Replacements in a minibinder against a bacterial CYTH domain-containing protein

The target was a bacterial CYTH domain-containing protein. Its modelled binding site spanned strands, helices and loops, mixing nonpolar side chains with polar and charged ones. All structures and binding effects described here were predicted by computation, not measured in a laboratory.

Target sequence: MAKEIERKFLVKDLNFISQAEAAVSIRQAYISADPDATVRIRIRGKEAFLTVKGRNSGAIRDEWEYPVPVTDAEEMARRLCGGFAIDKTRYIVDHLGWKWEVDLFHGHHEGLILAEIEMPSADSNPPLPPFIGPEVTGDPRYYNSTLSRK

Starting binder sequence: SLEKKIRVLKFGLDRLLDVRRRVRAGRAAGGPPDNNDGYPYPSDEEIARAYAETQRVLARVEAEYRASQ

Predicted complex (target, then binder):
């Protein structure tokens, strides 16, 4: 139902950690990695979600998300997905009134850092924190579904 | 709140030590020098610098919290 307008960037240093106002562990597994009908299990902190997403149309993507018990999410990931392919820490950084989500990846993507900023309109021009590197908005190499592939 | 900020900063310190451990283990095992997109793994110096900055911010926030008690 909800539509998101966001920009995505590579992050060039670790200085965001000292600026973070929140941090949460995220683990993800994919029942279906089909780009036309993605089915994802996510454990975020103490909560879990089953998410179905349609194909990207630029920065817009249809999404349905349902809370599920954490124990069901863990069992589905183990039995249907071979474990969690995505393991990351999401930091929330407020920069000049803008809320940035900065993901530090663990495991086989160790060292990858991606930042996202959700915007009220496509015309927004948020100031970029100093730790922001190249913009990768809409680059399929950095979709979570892509990063979850072997 | 100042208490929440202290918890987040302490978590950040622990995470940086974990990053250092994993990067060092990867180097010892002969793993690649960079991530999948060509950016290098963080150096020990980069990790140490981020750790020191996070400690400095934590100390400031802890002092502020104590003053508010």
């Amino acid at each position: 139902m909800a539509k998101e307008i966001e920009r995505k960037f590579l992050v060039k240093d670790l200085n965001f950690i000292s600026q973070a106002e929140a941090a949460v562990s995220i683990r993800q597994a994919y029942i279906s990695a089909d780009p036309d009908a993605t089915v994802r299990i996510r454990i975020r902190g103490k909560e879990a979600f089953l998410t179905v997403k349609g194909r990207n149309s630029g920065a817009i993507r249809d999404e349905w998300e349902y809370p599920v018990p954490v124990t069901d999410a863990e069992e589905m990931a183990r039995r249907l997905c071979g474990g969690f392919a995505i393991d990351k820490t999401r930091y929330i950084v407020d920069h000049l009134g803008w809320k940035w989500e900065v993901d530090l990846f663990h495991g086989h993507h160790e060292g990858l850092i991606l930042a996202e900023i959700e915007m009220p309109s496509a015309d927004s021009n948020p100031p970029l924190p100093p730790f922001i590197g190249p913009e990768v908005t809409g680059d399929p190499r950095y979709y979570n579904s892509t990063l979850s592939r072997k | 709140s100042l208490e929440k900020k202290i918890r987040v900063l302490k978590f950040g310190l622990d995470r940086l030590l974990d990053v250092r451990r994993r990067v060092r283990a990867g180097r010892a095992a002969g793993g690649p020098p960079d991530n999948n997109d060509g950016y290098p793994y963080p150096s020990d110096e980069e990790i140490a610098r981020a750790y020191a900055e996070t400690q400095r911010v934590l100390a400031r926030v802890e002092a502020e919290y104590r003053a508010s008690q």

The 69-residue binder met the target through two helices and the loop between them. A script chose the replacements, and each design was compared with the parent sequence, meaning the best design up to that point.

The first design replaced A with I at position 50, in the second helix, where alanine rested against target L14. Predicted binding fell sharply. No reliable bound arrangement emerged, so the new contacts were unknown, but the branched isoleucine may have been too large for the space beside L14. The replacement was dropped.

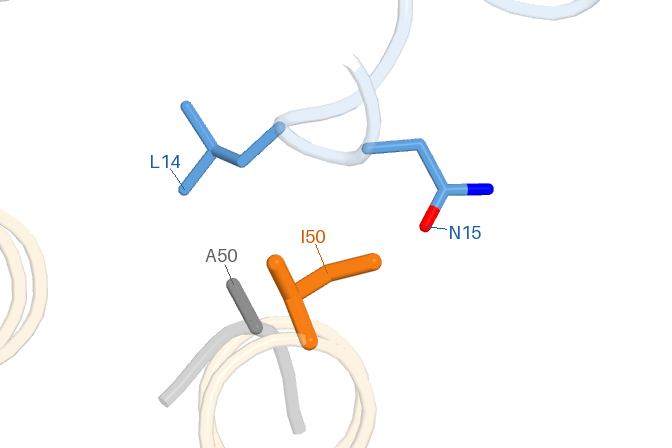
A to I at position 50 beside target L14 and N15, with the old side chain gray, the new one orange and target residues blue. The close-ups each come from a single predicted structure, whose polar contacts are dashed; a bond that most other predictions lack is treated as absent in the text.

The next design combined Y to S at loop position 39 with I to V at position 47 in the second helix. Y39 had lain against target L10 and P134, while I47 grazed target L14. Carrying both, the binder was severely impaired in predicted binding and could not be placed with confidence. Each replacement removed nonpolar surface, possibly loosening the interface or the binder's own fold, but their effects could not be separated. Neither was kept.

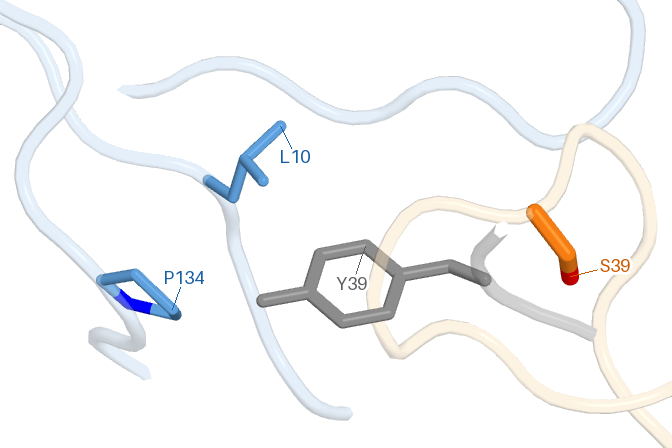
Y to S at position 39, with target L10 and P134.

In the first helix, K to Y at position 4 was paired with L to A at position 16. K4 had brushed target E21 and A22, and L16 had packed against target L14 and I17. The design greatly underperformed the parent sequence in the predictions and was discarded. It gave no dependable complex. Shortening the leucine plausibly left a hydrophobic patch uncovered, although the tyrosine may also have contributed.

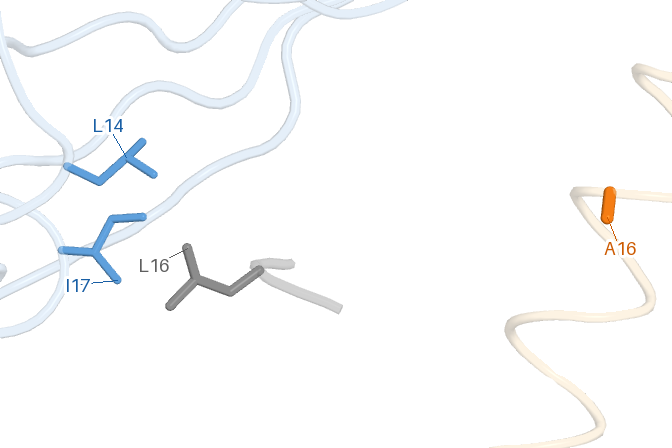
L to A at position 16 near target L14 and I17, with the variant superimposed on the earlier design's pose.

Replacing Y with N at position 41 altered a loop residue that lay against target E110 and G111. This appeared to hurt modelled binding, and the tyrosine was retained. Asparagine made only glancing contact with the same residues, suggesting that a small amide could not cover this target loop as a broad ring did.

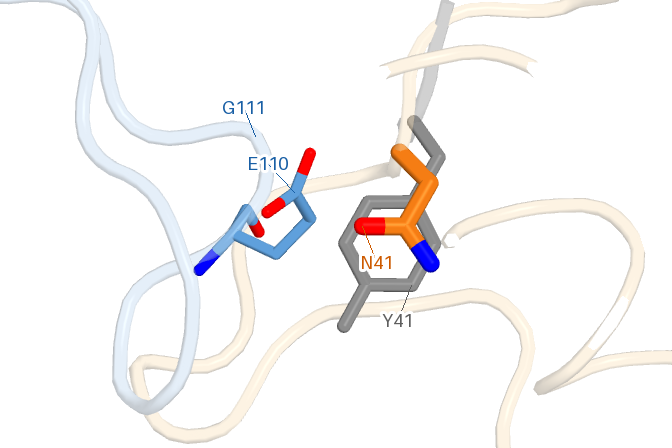
Y to N at position 41, with target E110 and G111.

Another design joined K to R at position 4 with N to S at loop position 36. K4 had lightly touched target E21 and A22, and N36 had no lasting target contact. Predicted binding was about equivalent to that of the parent sequence, which stayed in place. R4 hydrogen-bonded to the backbone of target E21 and S36 grazed target H108, while binder Y39 lost contact with target P134. These peripheral changes may have been minor or may have offset each other.

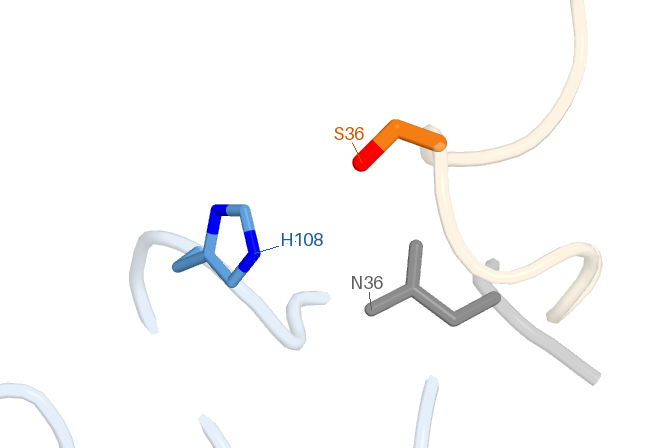
N to S at position 36 near target H108, with the old binder superimposed on the new pose.

Y to E at position 41 put an acid in place of the ring that covered target E110 and G111. Computed binding dropped steeply, and the replacement was rejected. No trustworthy pose was obtained. Glutamate, like asparagine, gave up the aromatic surface, and repulsion from target E110 could explain its larger penalty.

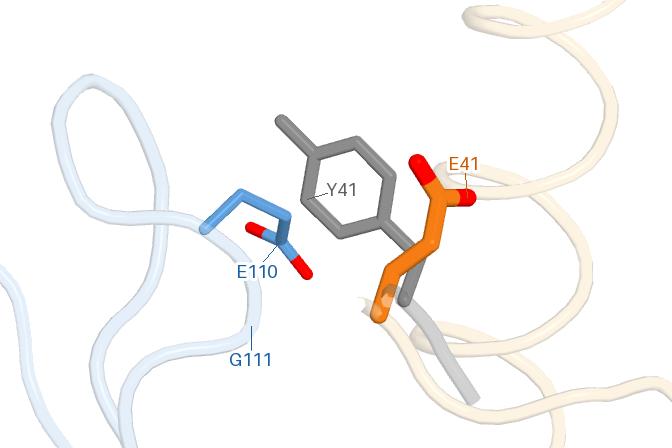
Y to E at position 41, with target E110 and G111.

G to I at position 26, in the first helix, was combined with D to F at loop position 37. G26 had made no consistent target contact, and D37 had leaned on target Y142. With this pair, predicted binding was greatly improved, and the design became the parent sequence. I26 packed against target E110, while F37 nestled among target H109, L112, Y142 and L147. Binder N36 gained a hydrogen bond to the backbone of target H108, and binder Y39 left target P134. A phenyl ring probably suited the largely nonpolar pocket better than a carboxylate, which is costly to bury, though neither replacement was tested alone.

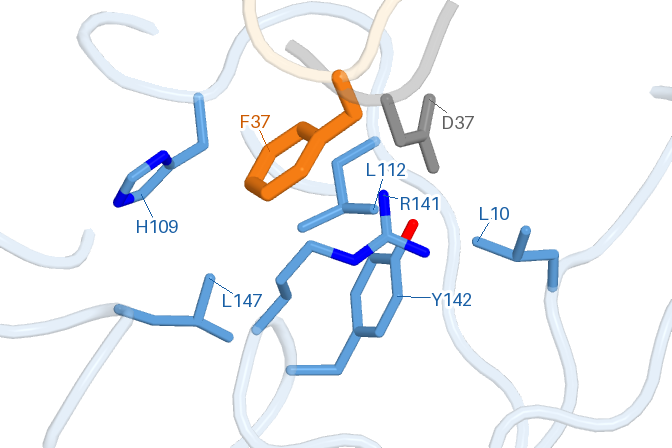
D to F at position 37, with target L10, H109, L112, R141, Y142 and L147.

R to L at position 22 changed a first-helix residue that packed against target H106 and E110, hydrogen-bonding to the former and forming a salt bridge with the latter. The design fell far short of the parent sequence in predicted binding and was set aside. Leucine kept only the packing against E110, so the lost polar interactions were the likely cause.

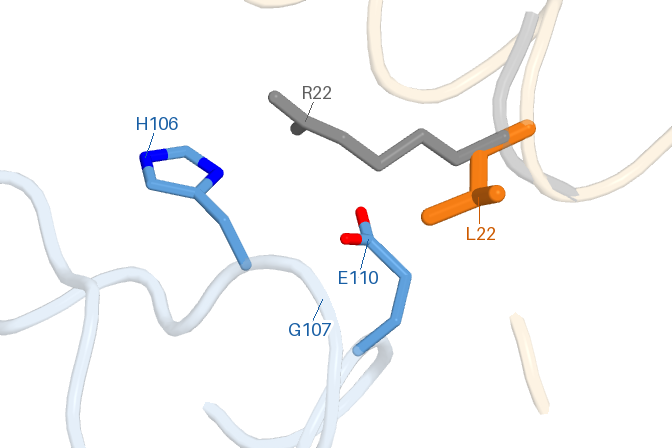
R to L at position 22, with target H106, G107 and E110.

Y to E at position 39 replaced a ring that now rested only on target L10. This seemed to matter little for modelled binding and was not carried forward. Glutamate still packed against L10, although binder N36 lost its hydrogen bond to target H108. In this parent sequence, position 39 apparently did not need an aromatic ring.

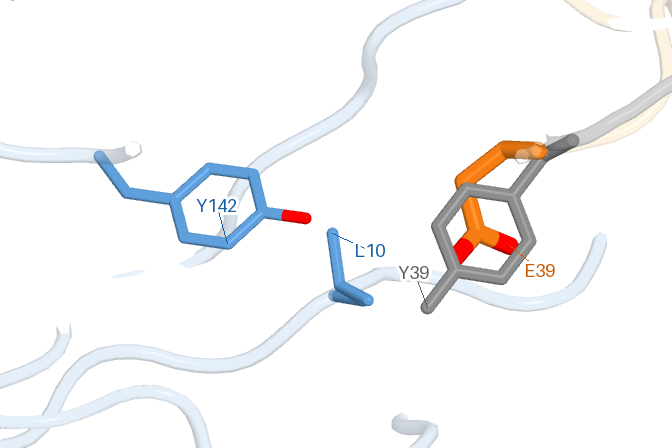
Y to E at position 39, with target L10 and Y142.

K to W at position 4 accompanied F to Q at position 37. K4 had skimmed target E21 and A22, and F37 had occupied the pocket of target H109, L112, Y142 and L147. The computed result was far worse than the parent sequence, and both were dropped. W4 remained marginal, while Q37 kept L112 and Y142 but lost H109 and L147. Poorer filling of the pocket by a polar side chain was a plausible cause, though not an isolated one.

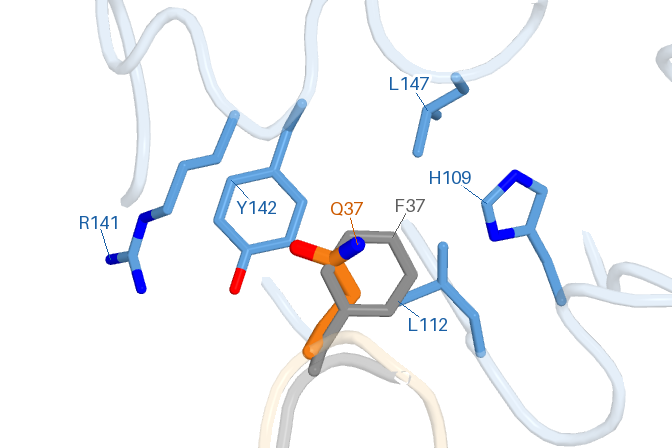
F to Q at position 37, with target H109, L112, R141, Y142 and L147.

V to L at position 8 lengthened a first-helix side chain seated against target A20, E21 and A22. Predicted binding went down substantially, so valine stayed. Leucine kept those contacts and added target A23, which did not explain the loss. Its extra length may have disturbed the seating of the helix.

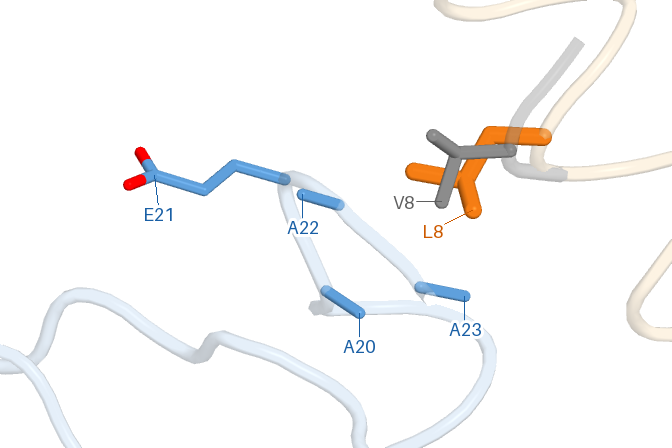
V to L at position 8, with target A20, E21, A22 and A23.

K to R at position 4 was next paired with N to H at loop position 35. K4 had just reached target E21 and A22, and N35 had hydrogen-bonded to the backbone of target G111. The resulting binder was impaired in predicted binding and was not retained. R4 stayed peripheral, and H35 made no persistent contact. Binder Y39 gained target K12 and P134, but binder R22 lost its packing on target H106 and binder N36 its bond to target H108. Histidine may have unsettled the loop, although its effect was not separated from that of arginine.

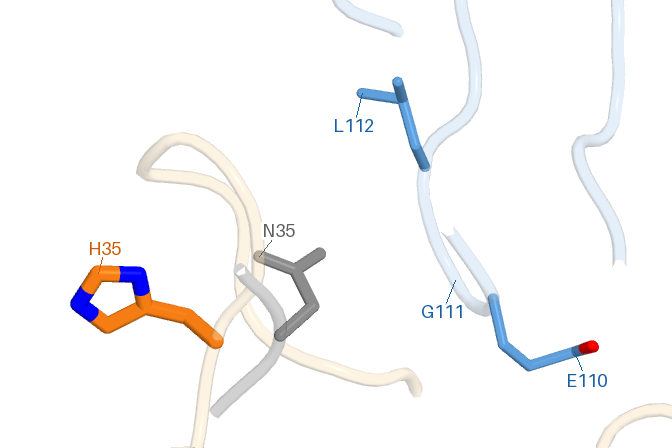
N to H at position 35, with target E110, G111 and L112.

F to V at position 37 came with T to Q at position 54 in the second helix. F37 had contacted target H109, L112, Y142 and L147, and T54 had sat against target S18. The design trailed the parent sequence by a wide predicted margin and was discarded. V37 lost H109 and L147, though its backbone hydrogen-bonded to Y142. Q54 touched target I17 and S18, bonding to the S18 backbone. Binder N35 gained contacts with target H109 and L112, while binder P42 left target L14. The added bonds may have failed to offset an underfilled pocket, but Q54 could also have carried a cost.

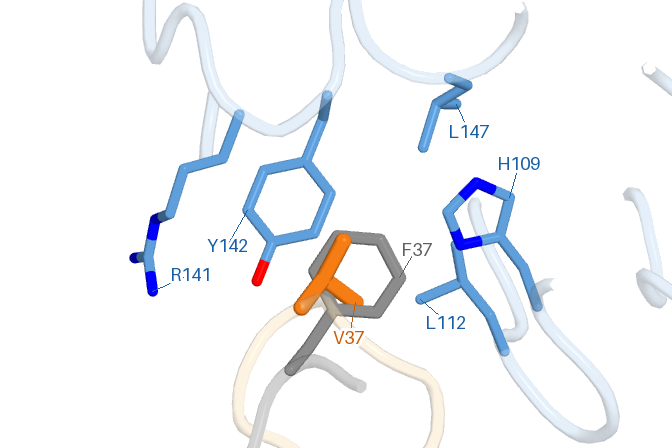
F to V at position 37, with target H109, L112, R141, Y142 and L147.

V to R at position 23, in the first helix, was tested with Y to W at position 39. V23 had grazed target E110, and Y39 had rested on target L10. The pair appeared to weaken modelled binding and was not kept. R23 had no stable target contact, W39 covered target L10 and P134, and binder N35 gained packing on target G111. These contacts did not readily account for the decline.

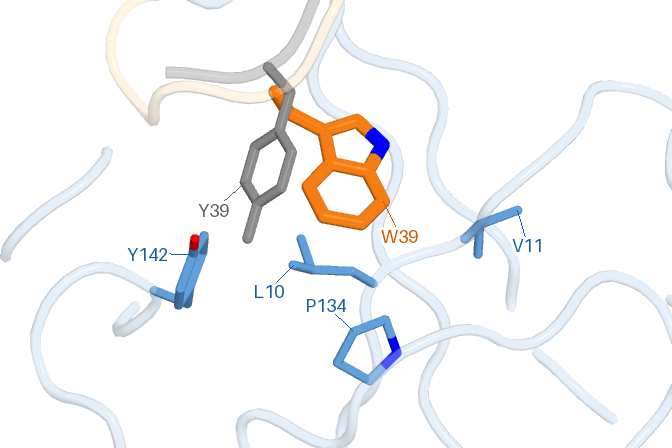
Y to W at position 39, with target L10, V11, P134 and Y142.

Y to I at position 39 exchanged the ring on target L10 for a smaller, branched side chain. Predicted binding was better, and this design became the parent sequence. I39 only lightly touched target L10, G111 and L112. Binder N35 gained a hydrogen bond to the backbone of target E110, while binder N36 lost its bond to target H108 and binder P42 its contact with target L14. Direct packing did not explain the gain, which may have reflected a resettling of the loop.

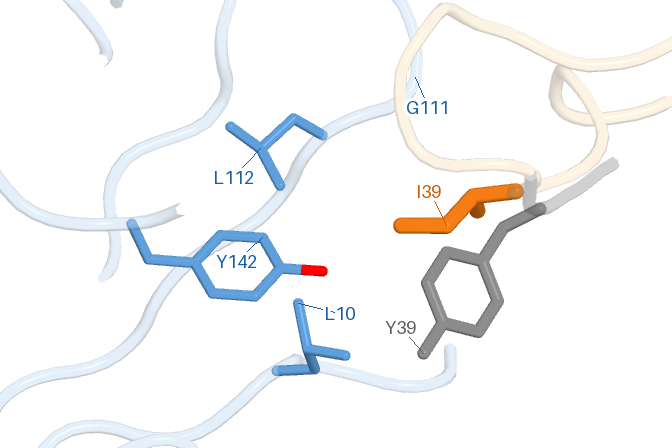
Y to I at position 39, with target L10, G111, L112 and Y142.

F to Y at position 11 added a hydroxyl to a first-helix ring lying against target A23 and T89. Predicted binding stayed about level, and phenylalanine was retained. Tyrosine made the same contacts, suggesting that the shared ring did the work and the hydroxyl added little.

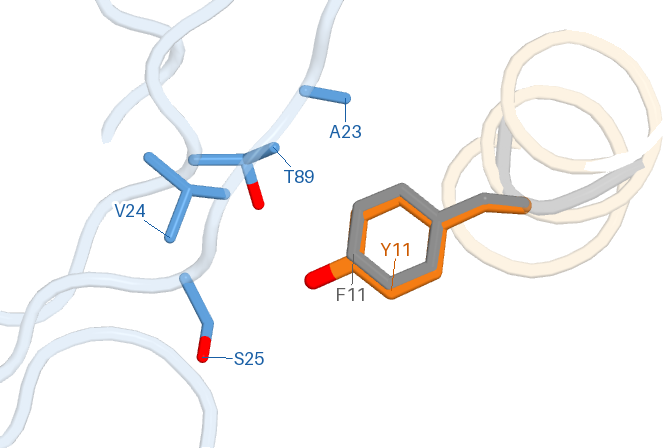
F to Y at position 11, with target A23, V24, S25 and T89.

V to R at position 19 altered a first-helix residue in slight contact with target L104 and E110. With arginine there, the binder was strongly impaired in computed binding, and the replacement was rejected. R19 packed against L104 and formed a salt bridge with E110, but binder R22 lost its hydrogen bond and packing with target H106. The new arginine probably crowded or repelled R22 as both approached the same glutamate.

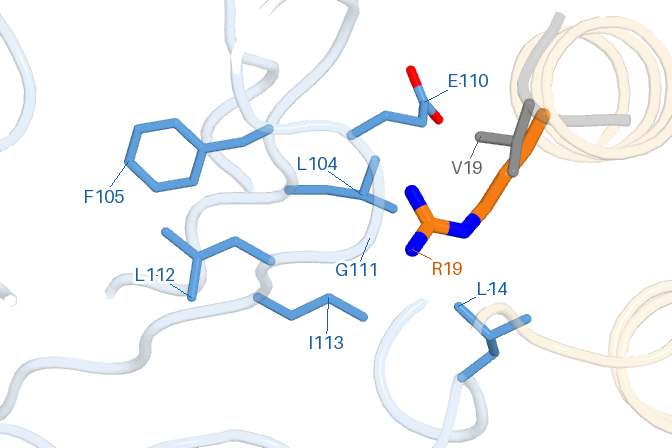
V to R at position 19, with target residues including L104, F105, E110 and L112.

G to L at position 12, in the first helix, was combined with V to S at position 57, in the second. G12 had lightly touched target I17 and Y91, and V57 had brushed target S18. The design performed far below the parent sequence in the predictions and was dropped. L12 packed against I17 and Y91, binder P42 regained target L14, and binder E53 hydrogen-bonded to S18. However, binder V8 lost target A20 and E21, and binder L9 lost S18. Leucine may have wedged the helix away, although a contribution from serine could not be excluded.

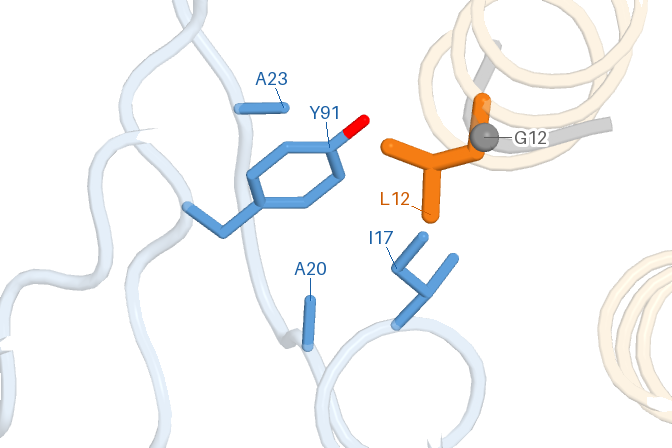
G to L at position 12, with target I17, A20, A23 and Y91.

E to A at position 53 shortened a second-helix residue that just reached target S18. This seemed to make little difference to predicted binding and was not adopted. Alanine kept the same faint contact, suggesting that the carboxylate contributed little there.

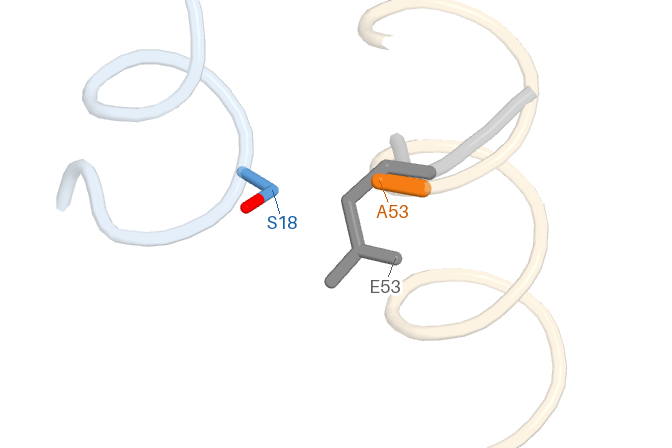
E to A at position 53, with target S18.

The best design overall carried G to I at position 26, D to F at position 37 and Y to I at position 39. Its predicted binding was far better than that of the starting binder, and its interface was modelled with confidence.

Final binder sequence: SLEKKIRVLKFGLDRLLDVRRRVRAIRAAGGPPDNNFGIPYPSDEEIARAYAETQRVLARVEAEYRASQ

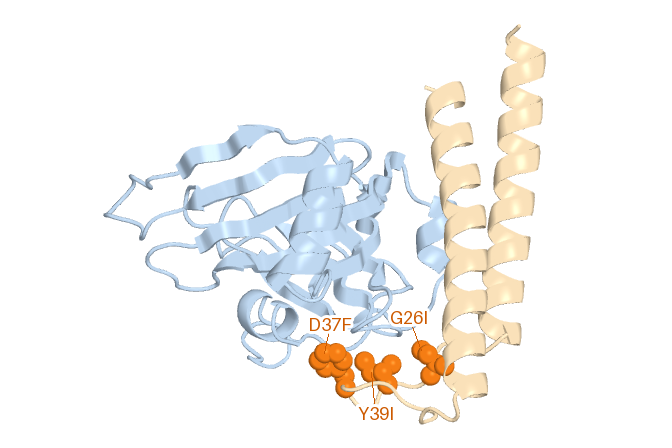
The whole final complex, with the target pale blue, the binder pale orange and side chains differing from the start shown as orange spheres.

In the binder's loop, the predictions favored a large hydrophobic ring at position 37, set among target H109, L112, Y142 and L147, although every replacement there came with a second one. They also favored tyrosine at position 41 against target E110, asparagine at position 35 within reach of the target backbone, and isoleucine over tyrosine at position 39. In the first helix, the preferred designs used R22 to bridge target H106 and E110, with I26 packed alongside. Binder V8 fitted against target A20 to A22, either F or Y at position 11 covered target A23 and T89, and binder L9 and L16 met target S18 and I17. In the second helix, the compact A50 and T54 rested on target L14 and S18.

The predictions disfavored extra bulk at positions 8 and 50, and possibly 12, as well as a small polar or acidic residue at 41, loss of the arginine at 22 and a second arginine at 19. Across the series, they favored keeping close-fitting side chains small and preserving the existing anchors over simply adding contacts.